Mutating a minibinder against a Campylobacterales nucleotidyltransferase domain

A tryptophan on a target helix offers its broad ring to two helices of a 67-residue minibinder. The target is a polymerase beta nucleotidyltransferase domain-containing protein from Campylobacterales. All structures and binding outcomes here come from computation, not measurement.

Target sequence: MLNEKTRFYGRTKKIDIEVLKNVFNSDRFVYIDIVLLFGSRAVGSYHERSDYDFAVLADEGENRSWGTLSSIWNDIGSSLKLDEVDYDVVDLREATDEMKKSIKKGYVILKGENDDISRILG

Starting binder: SRAEFEQLDRQHRQAKKLIRKQKSLAVYEMIVEDLRSVRDSSEDPAFAARVQAVLDDLRGVNPEAMQ

Here is the predicted structure of the unmutated complex.
């Protein structure tokens, strides 16, 4: 088997921003308070193999754990029909200053209120 | 079960990606604490051993200490 670097790669599925908003605002994701798209697909500097970068903040009323974040990660891929290699998820609650700066270079609000997001990003 | 092992392997890959991308000790510690709990609560010794192997591998991506 060829190593993963040399396998033929198809294009990462293209998903319209409005479709992303509709999915994340559906009943499936009521437990997530904020979803941001950031990285190359948010700023328009992407190519056909670029990942989707999602930053998420889930409801604190549930037990916050790695298992919960992993489940959110899985739910996103399942709902958007994205392969594991086509997207990344970061935890907005624990974003470092470096991560916040990266997000602030350009992001699209998929779910959440502007004021809440501004407070978190600083 | 086979599904539990596959889920753990997926979680392992996700954990490494997240730790490397966020470079946050808090995220690393959250992941490690949860995996320790999964290991300690497992009634399947083979599964618990696999969780321990994941914990051992994650030490290589610790943001503040490469232990």
């Amino acid at each position: 088997m060829l190593n993963e670097k040399t396998r033929f790669y198809g294009r990462t599925k293209k998903i319209d921003i409005e479709v992303l908003k509709n999915v994340f605002n559906s009943d499936r994701f009521v437990y997530i308070d904020i979803v941001l798209l950031f990285g190359s697909r948010a700023v328009g500097s992407y190519h056909e193999r670029s990942d989707y970068d999602f930053a998420v903040l889930a409801d604190e009323g549930e037990n916050r754990s790695w298992g919960t974040l992993s489940s959110i990660w899985n739910d996103i891929g399942s709902s958007l029909k994205l392969d594991e290699v086509d997207y990344d998820v970061v935890d907005l609650r624990e974003a470092t200053d470096e991560m916040k700066k990266s997000i602030k270079k350009g992001y699209v609000i998929l779910k959440g209120e502007n004021d809440d997001i501004s407070r978190i990003l600083g | 079960s086979r599904a539990e092992f596959e889920q753990l392997d997926r979680q392992h890959r996700q954990a490494k990606k997240l730790i490397r991308k966020q470079k946050s000790l808090a995220v690393y510690e959250m992941i490690v604490e949860d995996l320790r709990s999964v290991r300690d609560s497992s009634e399947d010794p083979a599964f618990a051993a696999r969780v321990q192997a994941v914990l051992d591998d994650l030490r290589g991506v610790n943001p503040e200490a490469m232990q």

That tryptophan, W66, lies near the target's W73 and V90 and the acidic D53, E84 and D88. The binder's first helix runs across these residues, while its second meets the target around W66 and E94.

Design 1. Q14L + V27Y is a much poorer predicted binder than the start, which remains the running best. On the first helix, Q14 lies against the target's W66 and W73 and hydrogen bonds to S70 and N74; on the second, V27 touches the target's E94. The mutant cannot be placed reliably. Leucine cannot make those bonds and tyrosine adds bulk, so either could be responsible.

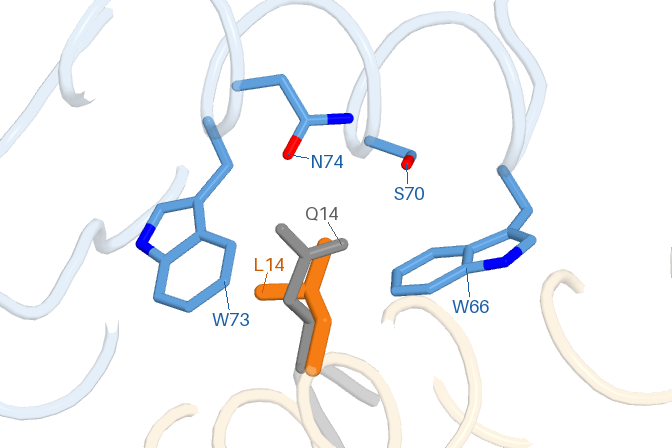
Q14L beside target W66, S70, W73 and N74, with the old side chain gray, the new one orange and target residues blue. In every panel, a dashed line is a polar contact in that particular model; a bond that most other predictions lack is treated as absent in the text.

Design 2. With R10Y, predicted affinity decreases sharply. The first-helix arginine hydrogen bonds to the target's N74, whereas the tyrosine version has no dependable binding mode. A rigid ring may be unable to follow arginine's flexible reach.

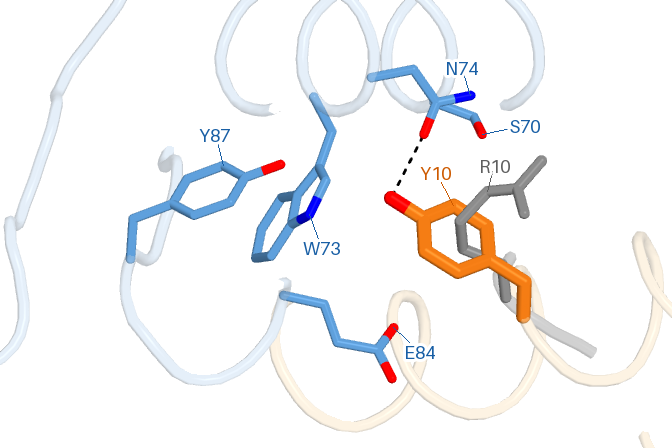
R10Y near target W73, N74 and E84.

Design 3. K21Y is predicted to bind more weakly. K21, late in the first helix, forms salt bridges with the target's D53 and D88 and rests against V90. With tyrosine the binder's placement is uncertain, perhaps because nothing makes up for the lost charge pairing.

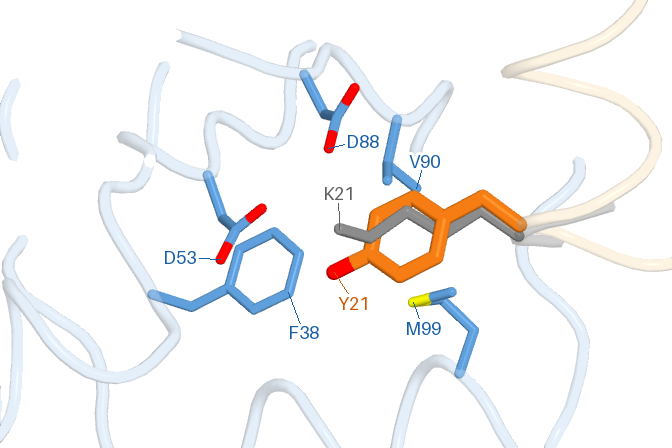
K21Y with target D53, D88 and V90.

Design 4. K17N is expected to reduce affinity. This first-helix lysine lies along the target's W73, hydrogen bonds to the backbone of E84 and Y87, and pairs with D88. Asparagine, short and neutral, probably cannot do all three jobs, and no convincing complex emerges.

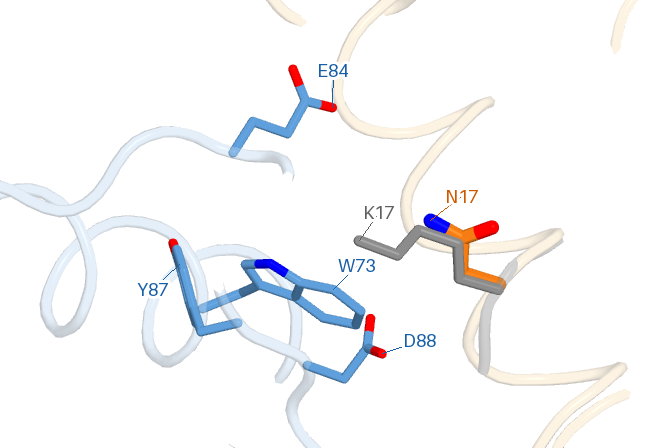
K17N among target W73, E84, Y87 and D88.

Design 5. K17M + L35I gives a poorer predicted binder, with no settled position on the target. Methionine could mimic lysine's hydrocarbon stretch along the target's W73, but not its charged tip. The binder's L35, on the second helix, has no consistent target contact, so K17M is the likelier cause, though it is not tested alone.

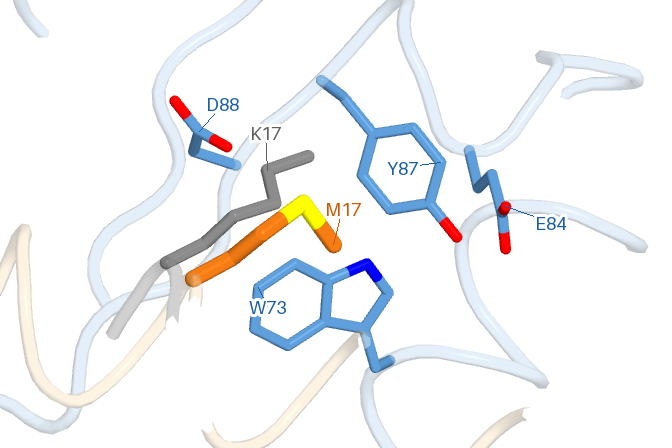
K17M facing target W73, E84, Y87 and D88.

Design 6. Predicted affinity decreases with K21Q. Glutamine still touches the target's V90, but the salt bridges to D53 and D88 disappear, and the binder's K17 loses its bond to the target's Y87 backbone. A neutral amide seems to offer this acidic patch little in exchange.

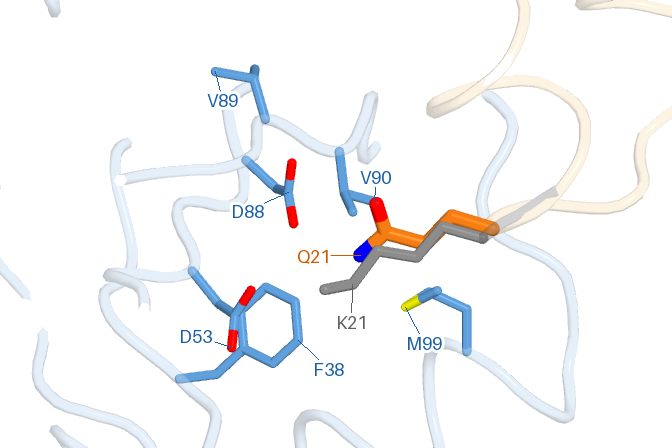
K21Q next to target D53, D88 and V90.

Design 7. D34H leaves predicted affinity about the same, so the start is still the running best. On the second helix, aspartate touches the target's W66 and hydrogen bonds to the G67 backbone. Histidine keeps only the W66 contact, while the binder's M30 also reaches that ring, possibly offsetting the lost bond.

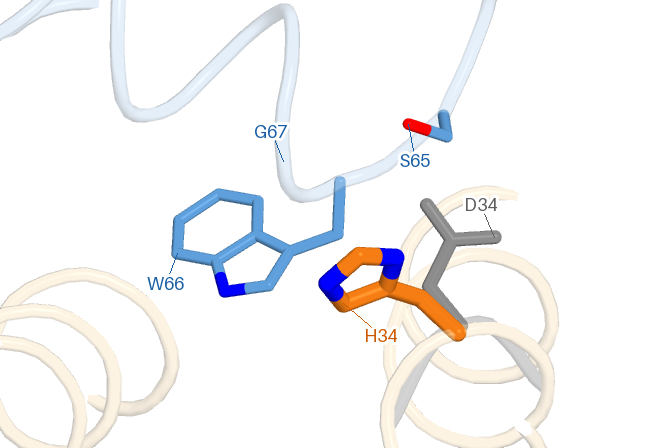
D34H beside target S65, W66 and G67.

Design 8. L18M + K21R is predicted to bind more tightly and becomes the running best. On the first helix, methionine keeps leucine's contacts with the target's W66, W73 and V90 and adds V89. Arginine preserves both salt bridges and extends to the target's F38 and M99. The binder's M30 also meets target L69. Both longer side chains plausibly fill the site better, but their contributions cannot be separated.

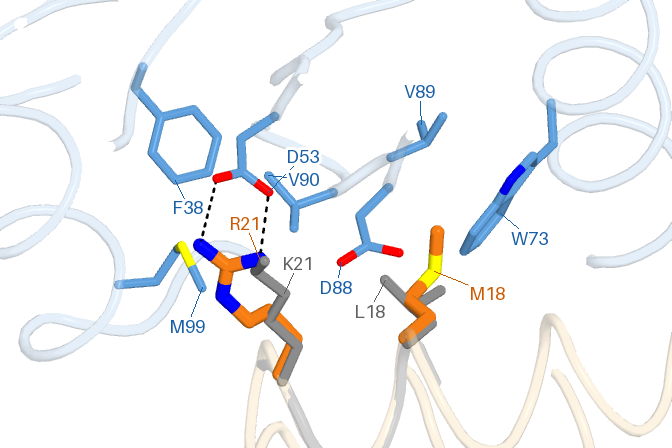
L18M + K21R with target F38, D53, W73, D88, V89, V90 and M99.

Design 9. M18E is expected to reduce affinity greatly. Methionine sits among the target's W66, W73, V89 and V90, while the glutamate version finds no reliable fit. Burying a charge among these nonpolar groups is probably costly.

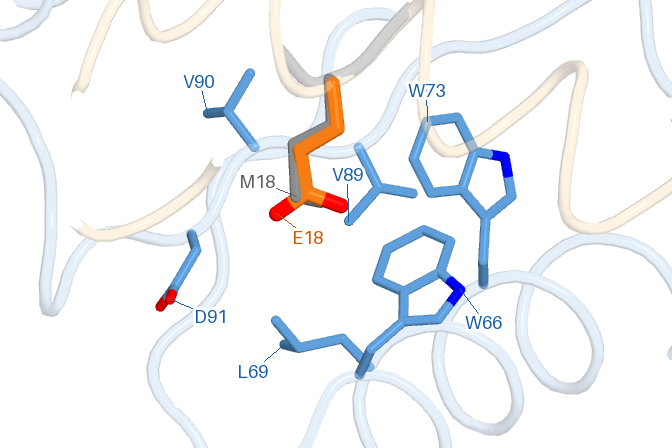
M18E, overlaid on the earlier design's pose, among target W66, W73, V89 and V90.

Design 10. I31L is a far poorer predicted binder. Both isomers touch the target's W66 from the second helix, and the only contact lost is between binder M18 and target V90. The contacts do not explain so large a drop.

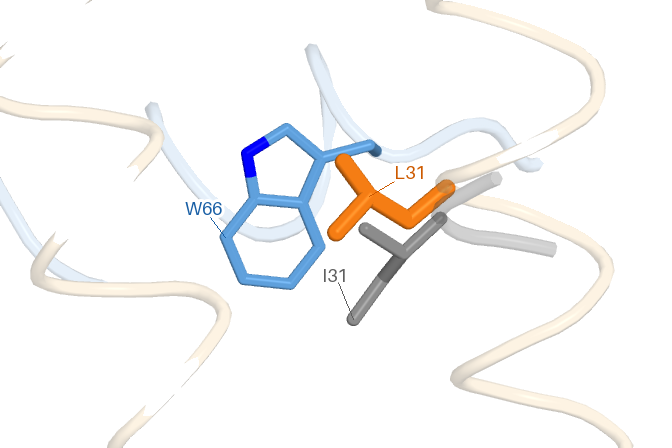
I31L against target W66.

Design 11. With D34Y, predicted affinity increases, and the mutation joins the running best. Tyrosine gives up aspartate's hydrogen bond to the target's G67 backbone and lies against both W66 and G67. Glycine leaves the backbone exposed, and tyrosine may cover it in a way the smaller histidine cannot.

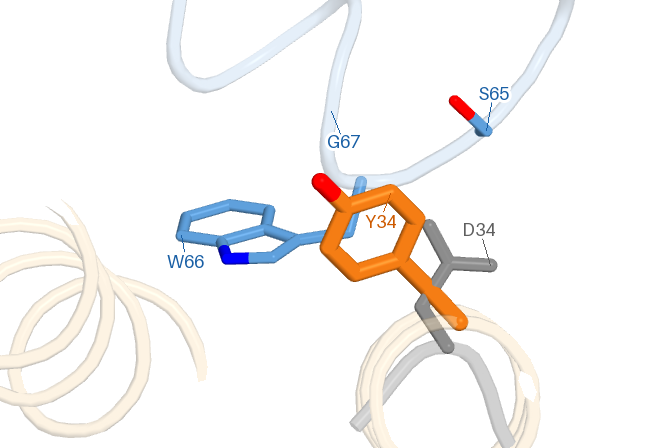
D34Y alongside target S65, W66 and G67.

Design 12. Q14R + R21A is predicted to bind much more weakly, and its orientation is unresolved. Arginine may crowd the space that glutamine occupies by the target's tryptophans, S70 and N74. Alanine can neither pair with the target's D53 and D88 nor reach F38 and M99. Either change could dominate.

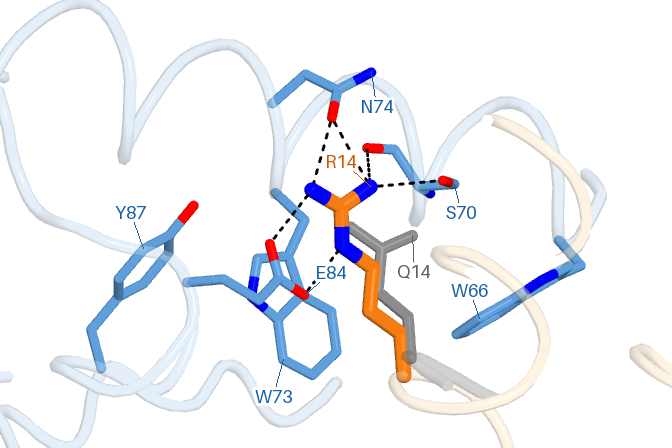
Q14R near target W66, S70, W73 and N74.

Design 13. R21H + I31V makes little difference to predicted affinity and is not kept. Histidine loses the salt bridges but touches the target's F38, V90 and M99, and valine stays against W66. Binder M18 gains target L69, binder S24 bonds to the target's E94 backbone, and binder Q11 loses its packing against target S70. The new contacts may compensate for the missing charge.

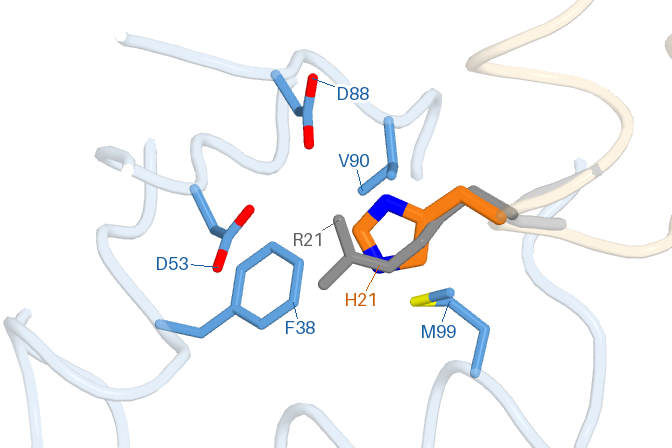
R21H with target F38, D53, D88, V90 and M99.

Design 14. Predicted affinity decreases steeply with R21F + K23I, and no trustworthy complex results. Phenylalanine has no polar group to offer arginine's partners, the target's D53 and D88. The binder's loop residue K23 only grazes target T96 and E98, which points toward R21F without isolating it.

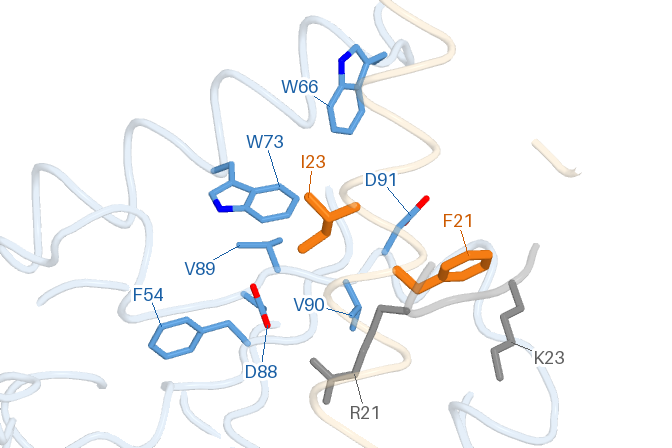
R21F + K23I, overlaid on the earlier design's pose, with target W73, D88, V90 and D91.

Design 15. Q14E yields a much poorer predicted binder that lacks a well-defined placement. Glutamate keeps glutamine's shape but swaps a hydrogen bond donor for a negative charge. That likely suits neither the bonds to the target's S70 and N74 nor the setting against W66 and W73.

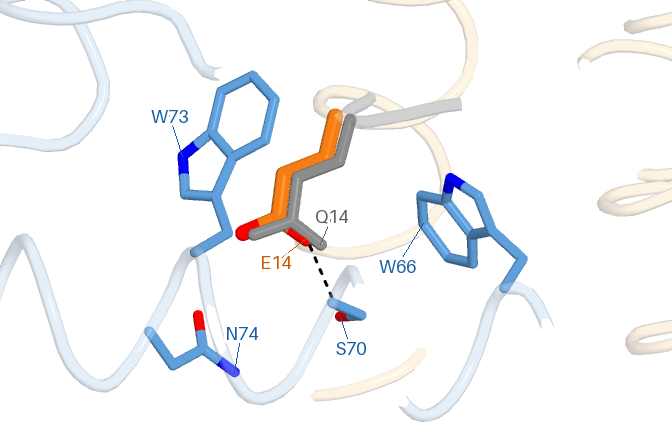
Q14E among target W66, S70, W73 and N74.

Design 16. Q22W is expected to reduce affinity. At the end of the first helix, glutamine touches the target's V90 and D91 and hydrogen bonds to the D91 and E94 backbone. Tryptophan keeps V90 and reaches E98, M99 and S102, but forfeits both bonds. Although binder M18 and M30 gain contacts, K17, M18 and R21 lose target W73, V90 and F38, respectively, suggesting that the ring displaces its neighbors.

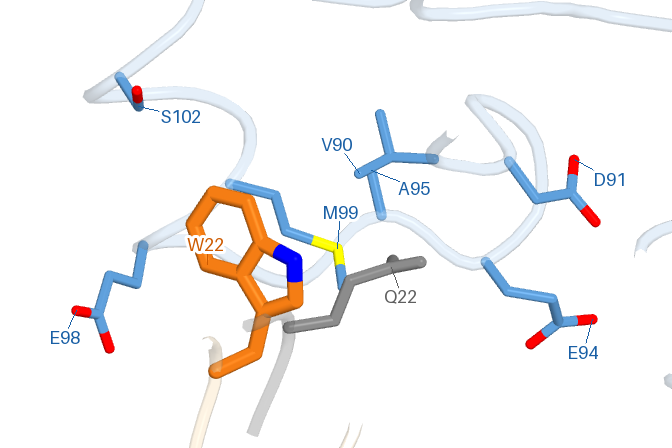
Q22W beside target V90, D91, E94, E98, M99 and S102.

Design 17. M30N is a better predicted binder and becomes the running best. On the second helix, methionine contacts the target's R64, S65, W66 and L69, whereas asparagine only brushes W66 and E94. Binder Q11 shifts its packing from target S70 to W66, and binder R13 settles against target E84. These contacts do not clearly explain the gain.

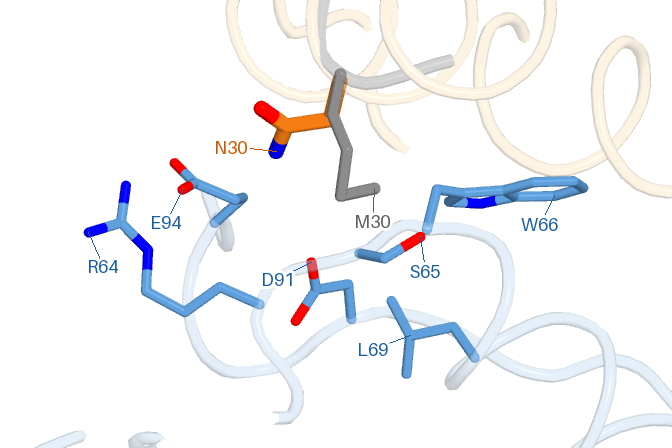
M30N near target R64, S65, W66, L69 and E94.

The overall best design carries L18M + K21R + M30N + D34Y and is predicted to bind far more tightly than the start, with a confidently modelled interface.

Final binder: SRAEFEQLDRQHRQAKKMIRRQKSLAVYENIVEYLRSVRDSSEDPAFAARVQAVLDDLRGVNPEAMQ

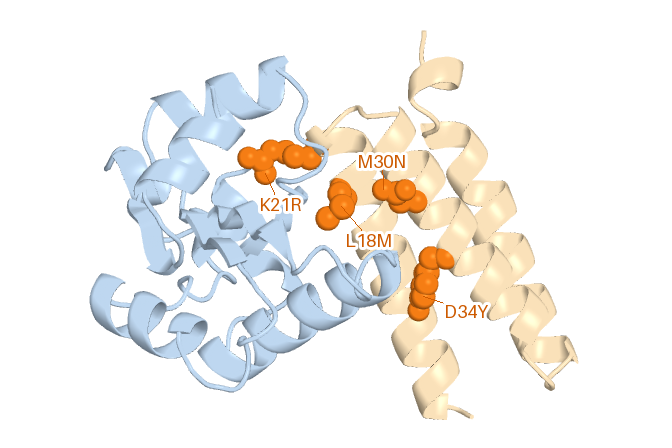
The final complex, with the target pale blue, the binder pale orange and side chains that differ from the start as orange spheres.

Against this target, the predictions favor covering W66 and W73 while satisfying the polar groups around them. On the binder's first helix, that means a neutral, hydrogen-bonding glutamine at 14, lysine at 17 for target D88, a nonpolar residue such as methionine at 18, and glutamine at 22 for the target's backbone. Arginine at 21 pairs with target D53 and D88, though histidine is tolerated alongside I31V. On the second helix, they favor a beta-branched residue at 31 and tyrosine at 34 against target W66, with asparagine preferred to methionine at 30.

The predictions argue against acids at binder positions 14 and 18, removing the charge at 17, tyrosine at 10, tyrosine or glutamine at 21, tryptophan at 22 and leucine at 31.